User: The target is an alpha/beta hydrolase from Atopomonas.

Target sequence: MSVFNTSPLVIEPATTANACLIWLHGLGADRFDFEPLLRSLQLPTTIALRCVLPQAPERAVTINGGWVMPAWYDIVSVSPEREVAQADVAECAVYIQQLIDEQIASGIAPSRIVLAGFSQGGALALHCAYRTLQQPLAGVIGLSTYLLNSGEPANATNLAQTPLLYLHGQRDDVVPFSLGQHACAALSKLGVSLTAYQHAGYHEVPASCLGLIQTWLNERLP

Starting nanobody, numbered sequentially rather than by an antibody scheme: QVQLQESGGGLVQPGGSLRLSCAASGSTSSIRRMGWYRQAPGKQRELVAAIKSDGPTQYADSVKGRFTISRDNAKNTVYLQMNSLKPEDTAVYYCTAFPRGRYRLYWGQGTQVTVSS

Predicted structure:
């Protein structure tokens, strides 16, 4: 039985979808967490964007003393280094590839698919986009996130052909801003075309980021 | 920012009962997950009980059948009814919350529960 037993929330555009945004929520949240933000997107009529917001399975989270909550993967420790359950990450990577395959089967080319994630969901999005996905995407959006130490080799084609939009709060008290800086430096060194922004806030996606996301999506989805 | 205030701790004989309460206040109106941790001297904090705003609960095996968590959503208040108390239940009990949109645990100051024969 798959642990992914809850259907994604799907926000359809007014006309037949010609692009897709898959958005991964953070630890302890759900598929509805970013629904208001995504419904607020204002895009040109040439972009008929489907938003797919999948639900992380319920897991006992080790750093939270075993509290069961939605989690893409268990977080085993954050000190001295962040350690995650690699089997959970691998399971999620298969699921994310399946979601993308479904969009392709529906008629949306990989070059018009964007994968995005916040916090834990962001780390999974970066992992998939640059290591496990079978093809490059239009882009990836990382929000208040970090890089996983997965041992999976980087995919050179995906690194070269999947641009990154990265956003992080300078005062983030959950995922330190320095982890985001490290992620951007590492991916840039590997050849990723990236655009990075910072905001003055905490572990959040403030309304001011909406315009940045809209502008970037317009550039990626002509 | 969520602020948590515990009350109801104290000294009780083995087999006795106590009821803890914790009110949450702050900038967020939505407290999806609330719960109780405890820390005995020289031990790590452990999850005792948790409850979601829509009802589902979780308990540590060591307290199942003896402790009952409940909440009042209108007051953002969580309760822990502790029955059949044992000396090993002696600890500082911390109210916790994992609010929607904050992505982290918030902690109260703690309230001492002492079960002594």
């Amino acid at each position: 039985m798959s642990v992914f037993n809850t259907s994604p929330l799907v926000i359809e555009p007014a006309t037949t979808a010609n692009a897709c945004l898959i958005w991964l929520h953070g630890l302890g949240a759900d598929r509805f967490d970013f629904e208001p933000l995504l419904r607020s997107l204002q895009l040109p009529t040439t972009i008929a964007l489907r938003c797919v917001l999948p639900q992380a399975p319920e897991r006992a989270v080790t750093i939270n003393g075993g509290w069961v909550m939605p989690a893409w993967y268990d977080i085993v420790s954050v000190s001295p280094e962040r350690e995650v359950a690699q089997a959970d990450v691998a399971e999620c990577a298969v699921y994310i590839q399946q979601l993308i395959d479904e969009q392709i089967a529906s008629g949306i080319a990989p070059s018009r698919i964007v994968l995005a994630g916040f916090s834990q969901g962001g780390a999974l999005a970066l992992h998939c986009a640059y290591r496990t996905l079978q093809q490059p995407l239009a882009g990836v959006i990382g929000l208040s996130t970090y890089l996983l130490n997965s041992g999976e080799p980087a995919n050179a084609t995906n690194l070269a052909q999947t641009p990154l939009l990265y956003l992080h709060g300078q005062r983030d008290d959950v995922v330190p801003f320095s982890l985001g800086q490290h992620a951007c430096a590492a991916l840039s060194k590997l050849g990723v075309s990236l655009t990075a922004y910072q905001h003055a806030g905490y572990h959040e996606v403030p309304a001011s980021c909406l315009g940045l996301i809209q502008t970037w999506l317009n550039e990626r989805l002509p | 920012q969520v602020q948590l205030q515990e009350s109801g701790g104290g000294l009780v004989q083995p087999g006795g009962s106590l009821r803890l309460s914790c009110a949450a206040s702050g900038s967020t109106s939505s407290i999806r997950r609330m719960g109780w941790y405890r820390q005995a001297p020289g031990k790590q904090r452990e999850l005792v009980a948790a409850i979601k705003s829509d009802g589902p609960t979780q308990y540590a095996d060591s307290v199942k059948g003896r402790f009952t968590i409940s909440r009042d959503n209108a007051k953002n208040t969580v309760y822990l009814q502790m029955n059949s108390l044992k000396p090993e239940d002696t600890a500082v009990y911390y109210c916790t919350a994992f609010p929607r949109g904050r992505y982290r645990l918030y902690w109260g100051q703690g309230t001492q529960v002492t079960v002594s024969s």

All structures and binding effects here are computed, not measured.

Is binding preserved in the nanobody's Q58->R mutant?

Expert: No, predicted binding is sharply reduced. Q58, in CDR2, hydrogen-bonds to the backbone of target G66 and V68 and rests against V68. Arginine yields no reliable pose, perhaps because a longer, charged side chain cannot reproduce the amide's fit. The starting design remains the incumbent.

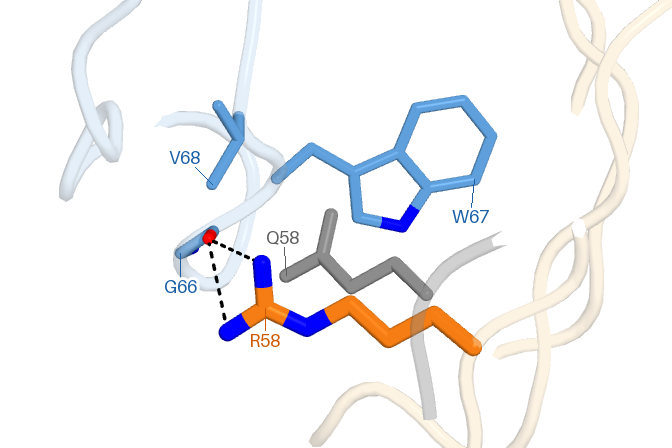
Q58->R beside target G66, W67 and V68, with the old side chain gray, the new one orange and target residues blue. Only one of the repeated predictions is pictured each time, with dashes for its possible hydrogen bonds; the text goes by what most predictions agree on, which may be fewer bonds.

User: After A50->G, does the binder attach better than before?

Expert: Yes, it is predicted to attach better. A50, in CDR2, lies against target W67, which glycine only grazes. Binder R32 gains contact with target A29, while binder F98 loses target L27 and binder R100 loses its salt bridge to target D30. These contacts do not readily explain the gain, though removing a methyl group may give the bulky tryptophan room to settle. This mutant becomes the incumbent.

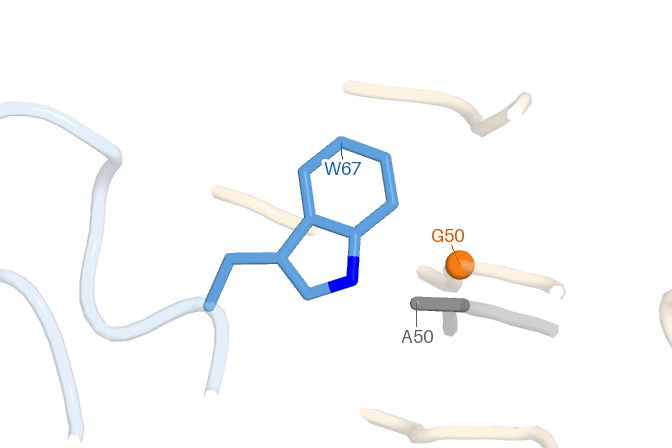
A50->G beside target W67.

User: Determine whether binding rises after Y103->V.

Expert: No, computed binding falls steeply. Y103, in CDR3, sits against target A29, D33, F118 and H203 and hydrogen-bonds to D33. The mutant cannot be placed with confidence, plausibly because valine lacks the ring's reach and the hydroxyl. Y103 stays.

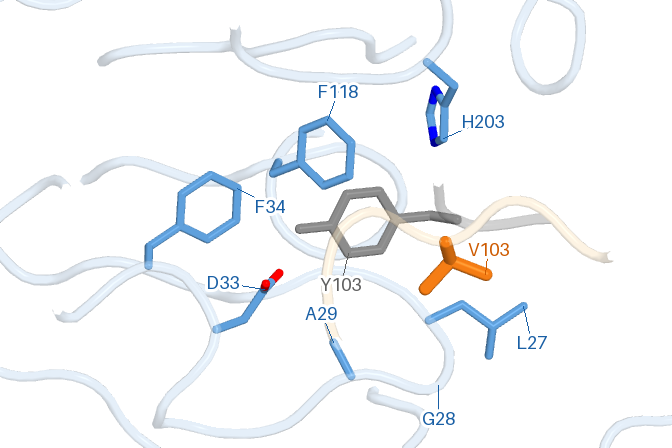
Y103->V with target residues including A29, D33, F118 and H203.

User: Describe the predicted consequence of R104->L.

Expert: Decline, and a large one. R104, in CDR3, forms a salt bridge with target D173 and leans on target V174. Leucine gives no dependable complex, so the cause is uncertain, but a wholly nonpolar side chain may suit this partly charged spot poorly. The change is dropped.

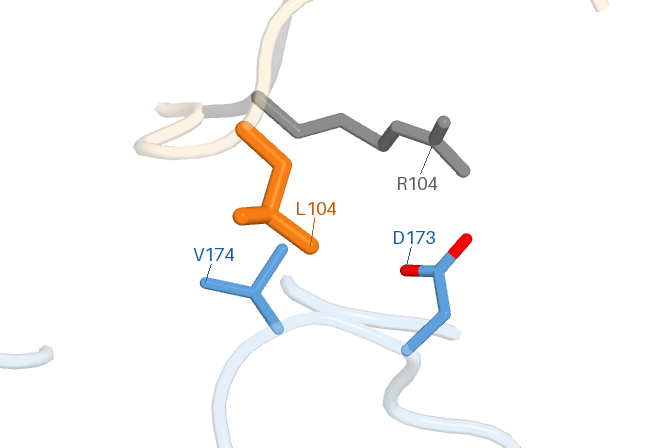
R104->L laid onto the earlier design's pose, beside target D173 and V174.

User: Gain, loss or no change from Y103->E?

Expert: A large predicted loss. Glutamate leaves tyrosine's patch for target L27, I75 and V174, with a salt bridge to target R82 and a backbone hydrogen bond to target N64. Other CDR3 residues find new contacts, but binder Q58 loses its hydrogen bonds to target G66 and V68. Repulsion from target D33, together with the missing ring, may push the binder into a poorer arrangement despite the new salt bridge. The incumbent stands.

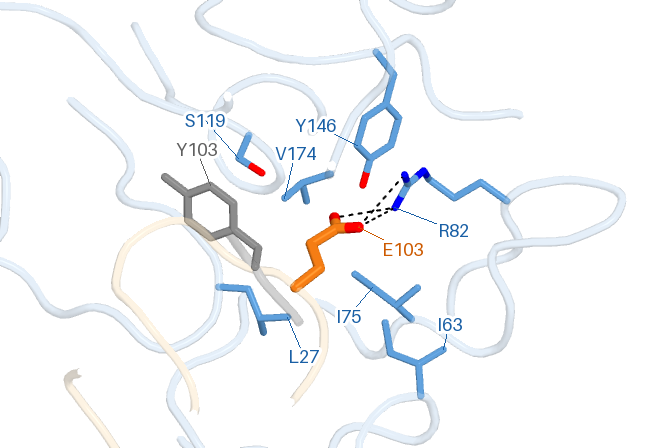
Y103->E with the old binder laid onto the new pose, near target L27, I75, R82 and V174.

User: Is binding preserved with T96->S?

Expert: Preserved and improved, in the prediction. T96, in CDR3, presses on target W67, whereas serine hardly reaches it. Binder R32 also loses its contact with target A29. No added contact explains the gain, but serine keeps the hydroxyl while shedding a methyl group, which may again ease crowding around the tryptophan. The incumbent now carries A50->G/T96->S.

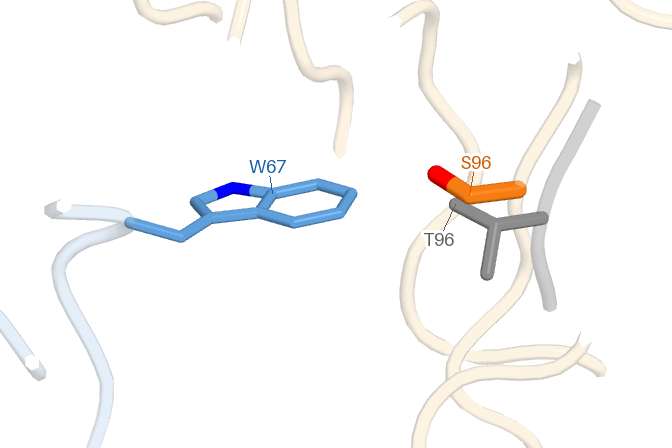
T96->S beside target W67.

User: Does the binder attach better after G50->D?

Expert: No, it is expected to attach far less well. G50 only brushes target W67, and with aspartate no convincing pose emerges. Added bulk and a charge that is costly to bury probably both sit badly beside the indole ring. G50 is kept.

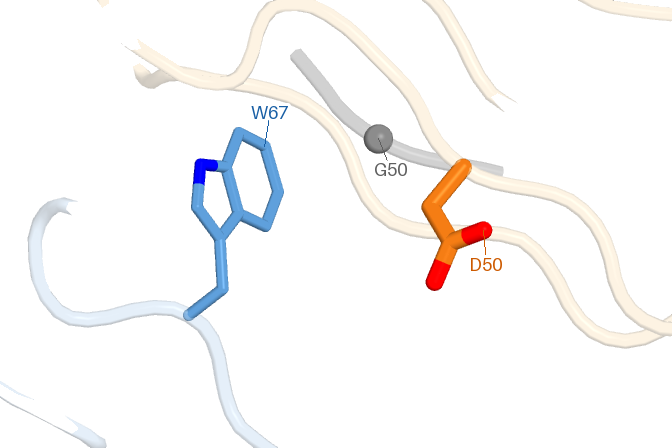
G50->D beside target W67.

User: Does binding rise after R32->L?

Expert: No, modelled binding falls. In the incumbent, R32 of CDR1 forms a salt bridge with target D30 and hydrogen-bonds to the backbone of target G28. Leucine's side chain can do neither and merely skims target G28 and A29, which likely explains the drop. Binder R33 takes over the bond to G28, but among other shifts, binder F98 loses target M69 and binder Y103 loses target H203. R32 stays.

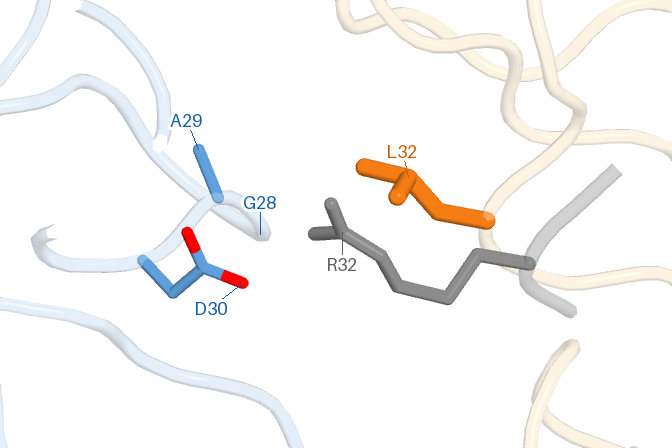
R32->L beside target G28, A29 and D30.

User: What is predicted for R104->P?

Expert: Decline, a severe one. Arginine engages target D173 and V174, while the proline mutant has no trustworthy pose. Proline offers no polar side chain and restricts the backbone, so it may distort CDR3 right beside binder Y103. The incumbent is unchanged.

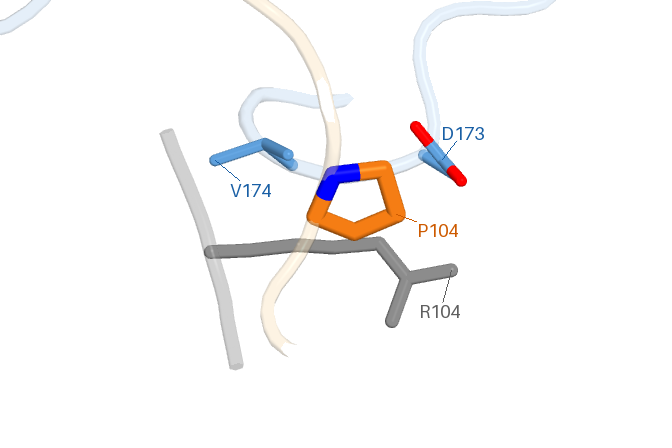
R104->P laid onto the earlier design's pose, beside target D173 and V174.

User: Gain, loss or no change from F98->A?

Expert: A heavy loss in predicted binding. The ring of F98, in CDR3, covers target G28 and M69. With alanine the binder's placement becomes uncertain, presumably because a methyl group leaves that space unfilled. F98 is retained.

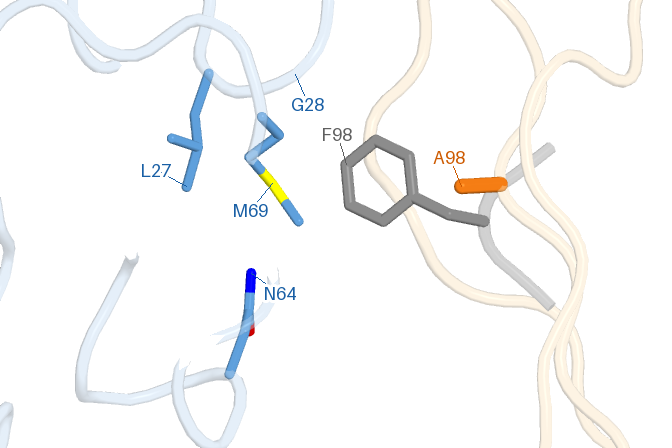
F98->A among target L27, G28, N64 and M69.

User: Is binding preserved in the R33->Y mutant?

Expert: Yes, predicted binding is essentially preserved. In the incumbent, R33 of CDR1 lies along target W67 and M69. Tyrosine does the same and also reaches target G28, suggesting that packing matters more than charge here. Other shifts run both ways: binder R32 gains a salt bridge to target D33, for example, while binder Q58 loses its hydrogen bond to target G66. The incumbent keeps R33.

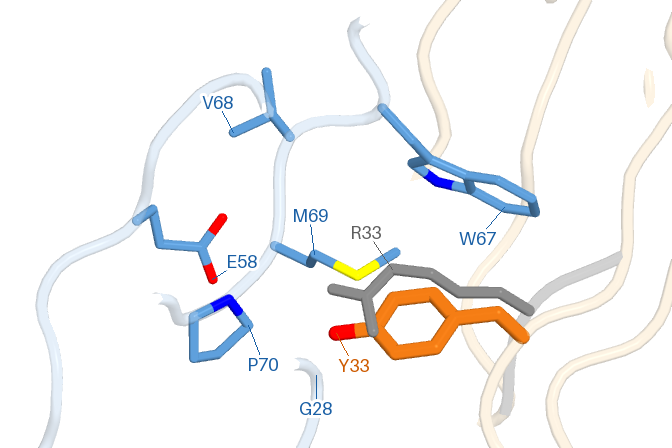
R33->Y with target residues including G28, E58, W67 and M69.

User: After R104->T, does the binder attach better?

Expert: No, it is predicted to attach about as before. Threonine keeps the contact with target V174 but gives up the salt bridge to target D173, and binder Y103 picks up target G26. The bridge therefore looks dispensable, and its loss alone cannot explain the leucine and proline results. Polarity or loop shape may matter more. The change is not carried forward.

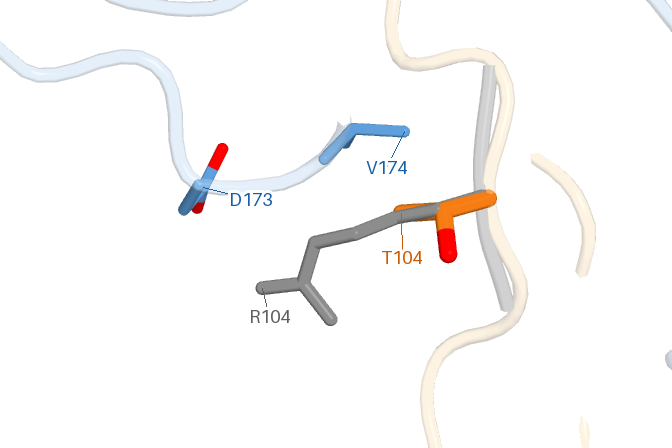
R104->T beside target D173 and V174.

User: Determine whether binding rises after F98->Y.

Expert: No, computed binding stays flat. Tyrosine retains the contacts with target G28 and M69, and it also touches target L27 and hydrogen-bonds to its backbone. Binder R33 gains a bond to the backbone of target G28. The ring seems to do the work, with the new bonds perhaps only repaying the cost of displacing water. F98 stays.

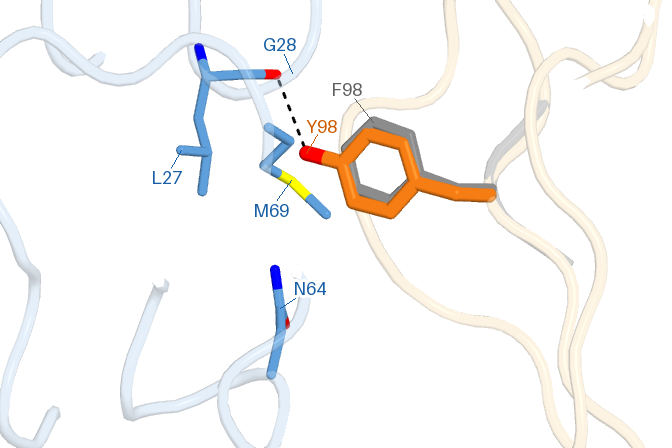
F98->Y among target L27, G28, N64 and M69.

User: Sum up the predicted effect of G35->L.

Expert: Decline, by a wide margin. G35, in CDR1, makes only glancing contact with target W67, and leucine leaves the binder without a credible pose. A large side chain probably takes space needed by the tryptophan or by the binder's own neighboring residues. The incumbent holds.

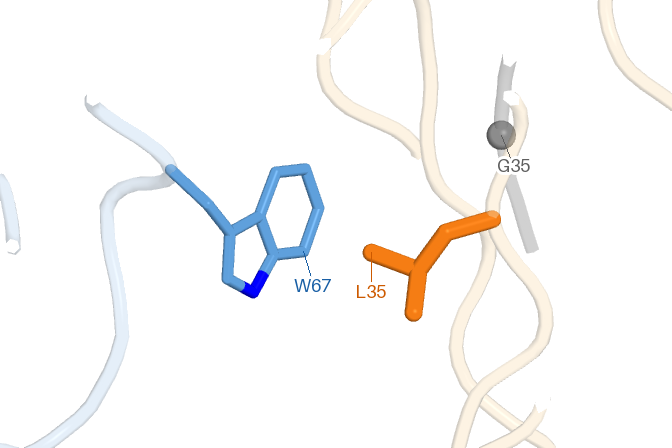
G35->L beside target W67.

User: Gain, loss or no change from Q58->Y?

Expert: A predicted loss. Q58 hydrogen-bonds to the backbone of target G66 and V68 and nestles against target W67 and V68. Tyrosine makes no consistent target contact, and a new contact between binder Y103 and target G26 does not compensate. As with arginine, the likely problem is losing an amide well matched to an exposed strand edge. Q58 is kept.

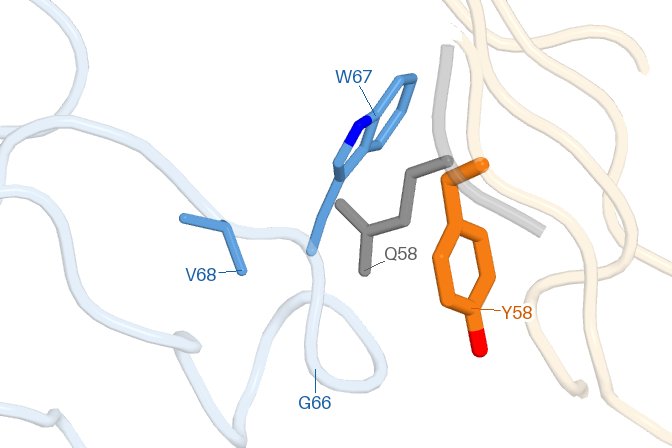
Q58->Y beside target G66, W67 and V68.

User: Which design is best overall, and what does this target want from a binder?

Expert: The best is A50->G/T96->S, predicted to bind far better than the starting design, with a confidently modelled interface.

Final sequence: QVQLQESGGGLVQPGGSLRLSCAASGSTSSIRRMGWYRQAPGKQRELVAGIKSDGPTQYADSVKGRFTISRDNAKNTVYLQMNSLKPEDTAVYYCSAFPRGRYRLYWGQGTQVTVSS

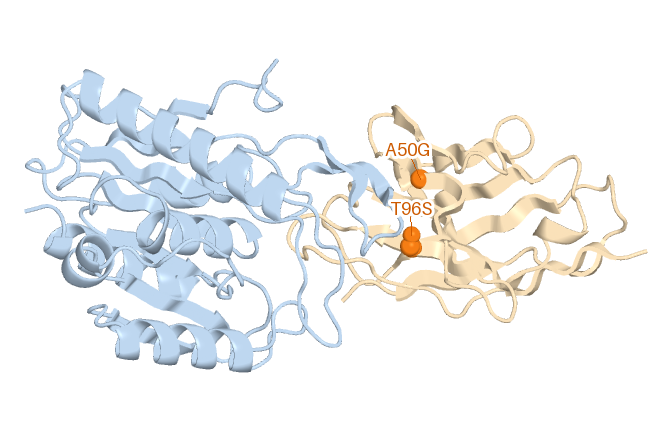
The final complex, with the target pale blue, the binder pale orange and the A50->G/T96->S changes as orange spheres.

The predictions favor a binder that surrounds target W67 while leaving it room. Binder R33, Y37, L47, Q58 and L105 contact it, with framework Y37 also hydrogen-bonding to the backbone of target N64, while the small G35, G50 and S96 appear to supply the space.

They also favor glutamine at binder position 58 for the target's strand backbone, arginine at 32 for target D30 and G28, and tyrosine at 103 for target D33, F118 and H203. Binder position 98 does well with either phenylalanine or tyrosine, 33 accepts arginine or tyrosine as a packing surface, and 104 accepts arginine or threonine, both polar residues that touch target V174.

In the binder, the predictions argue against bulk at 35, bulk or negative charge at 50, removing the ring at 98 or 103, arginine or tyrosine at 58, leucine at 32, and leucine or proline at 104.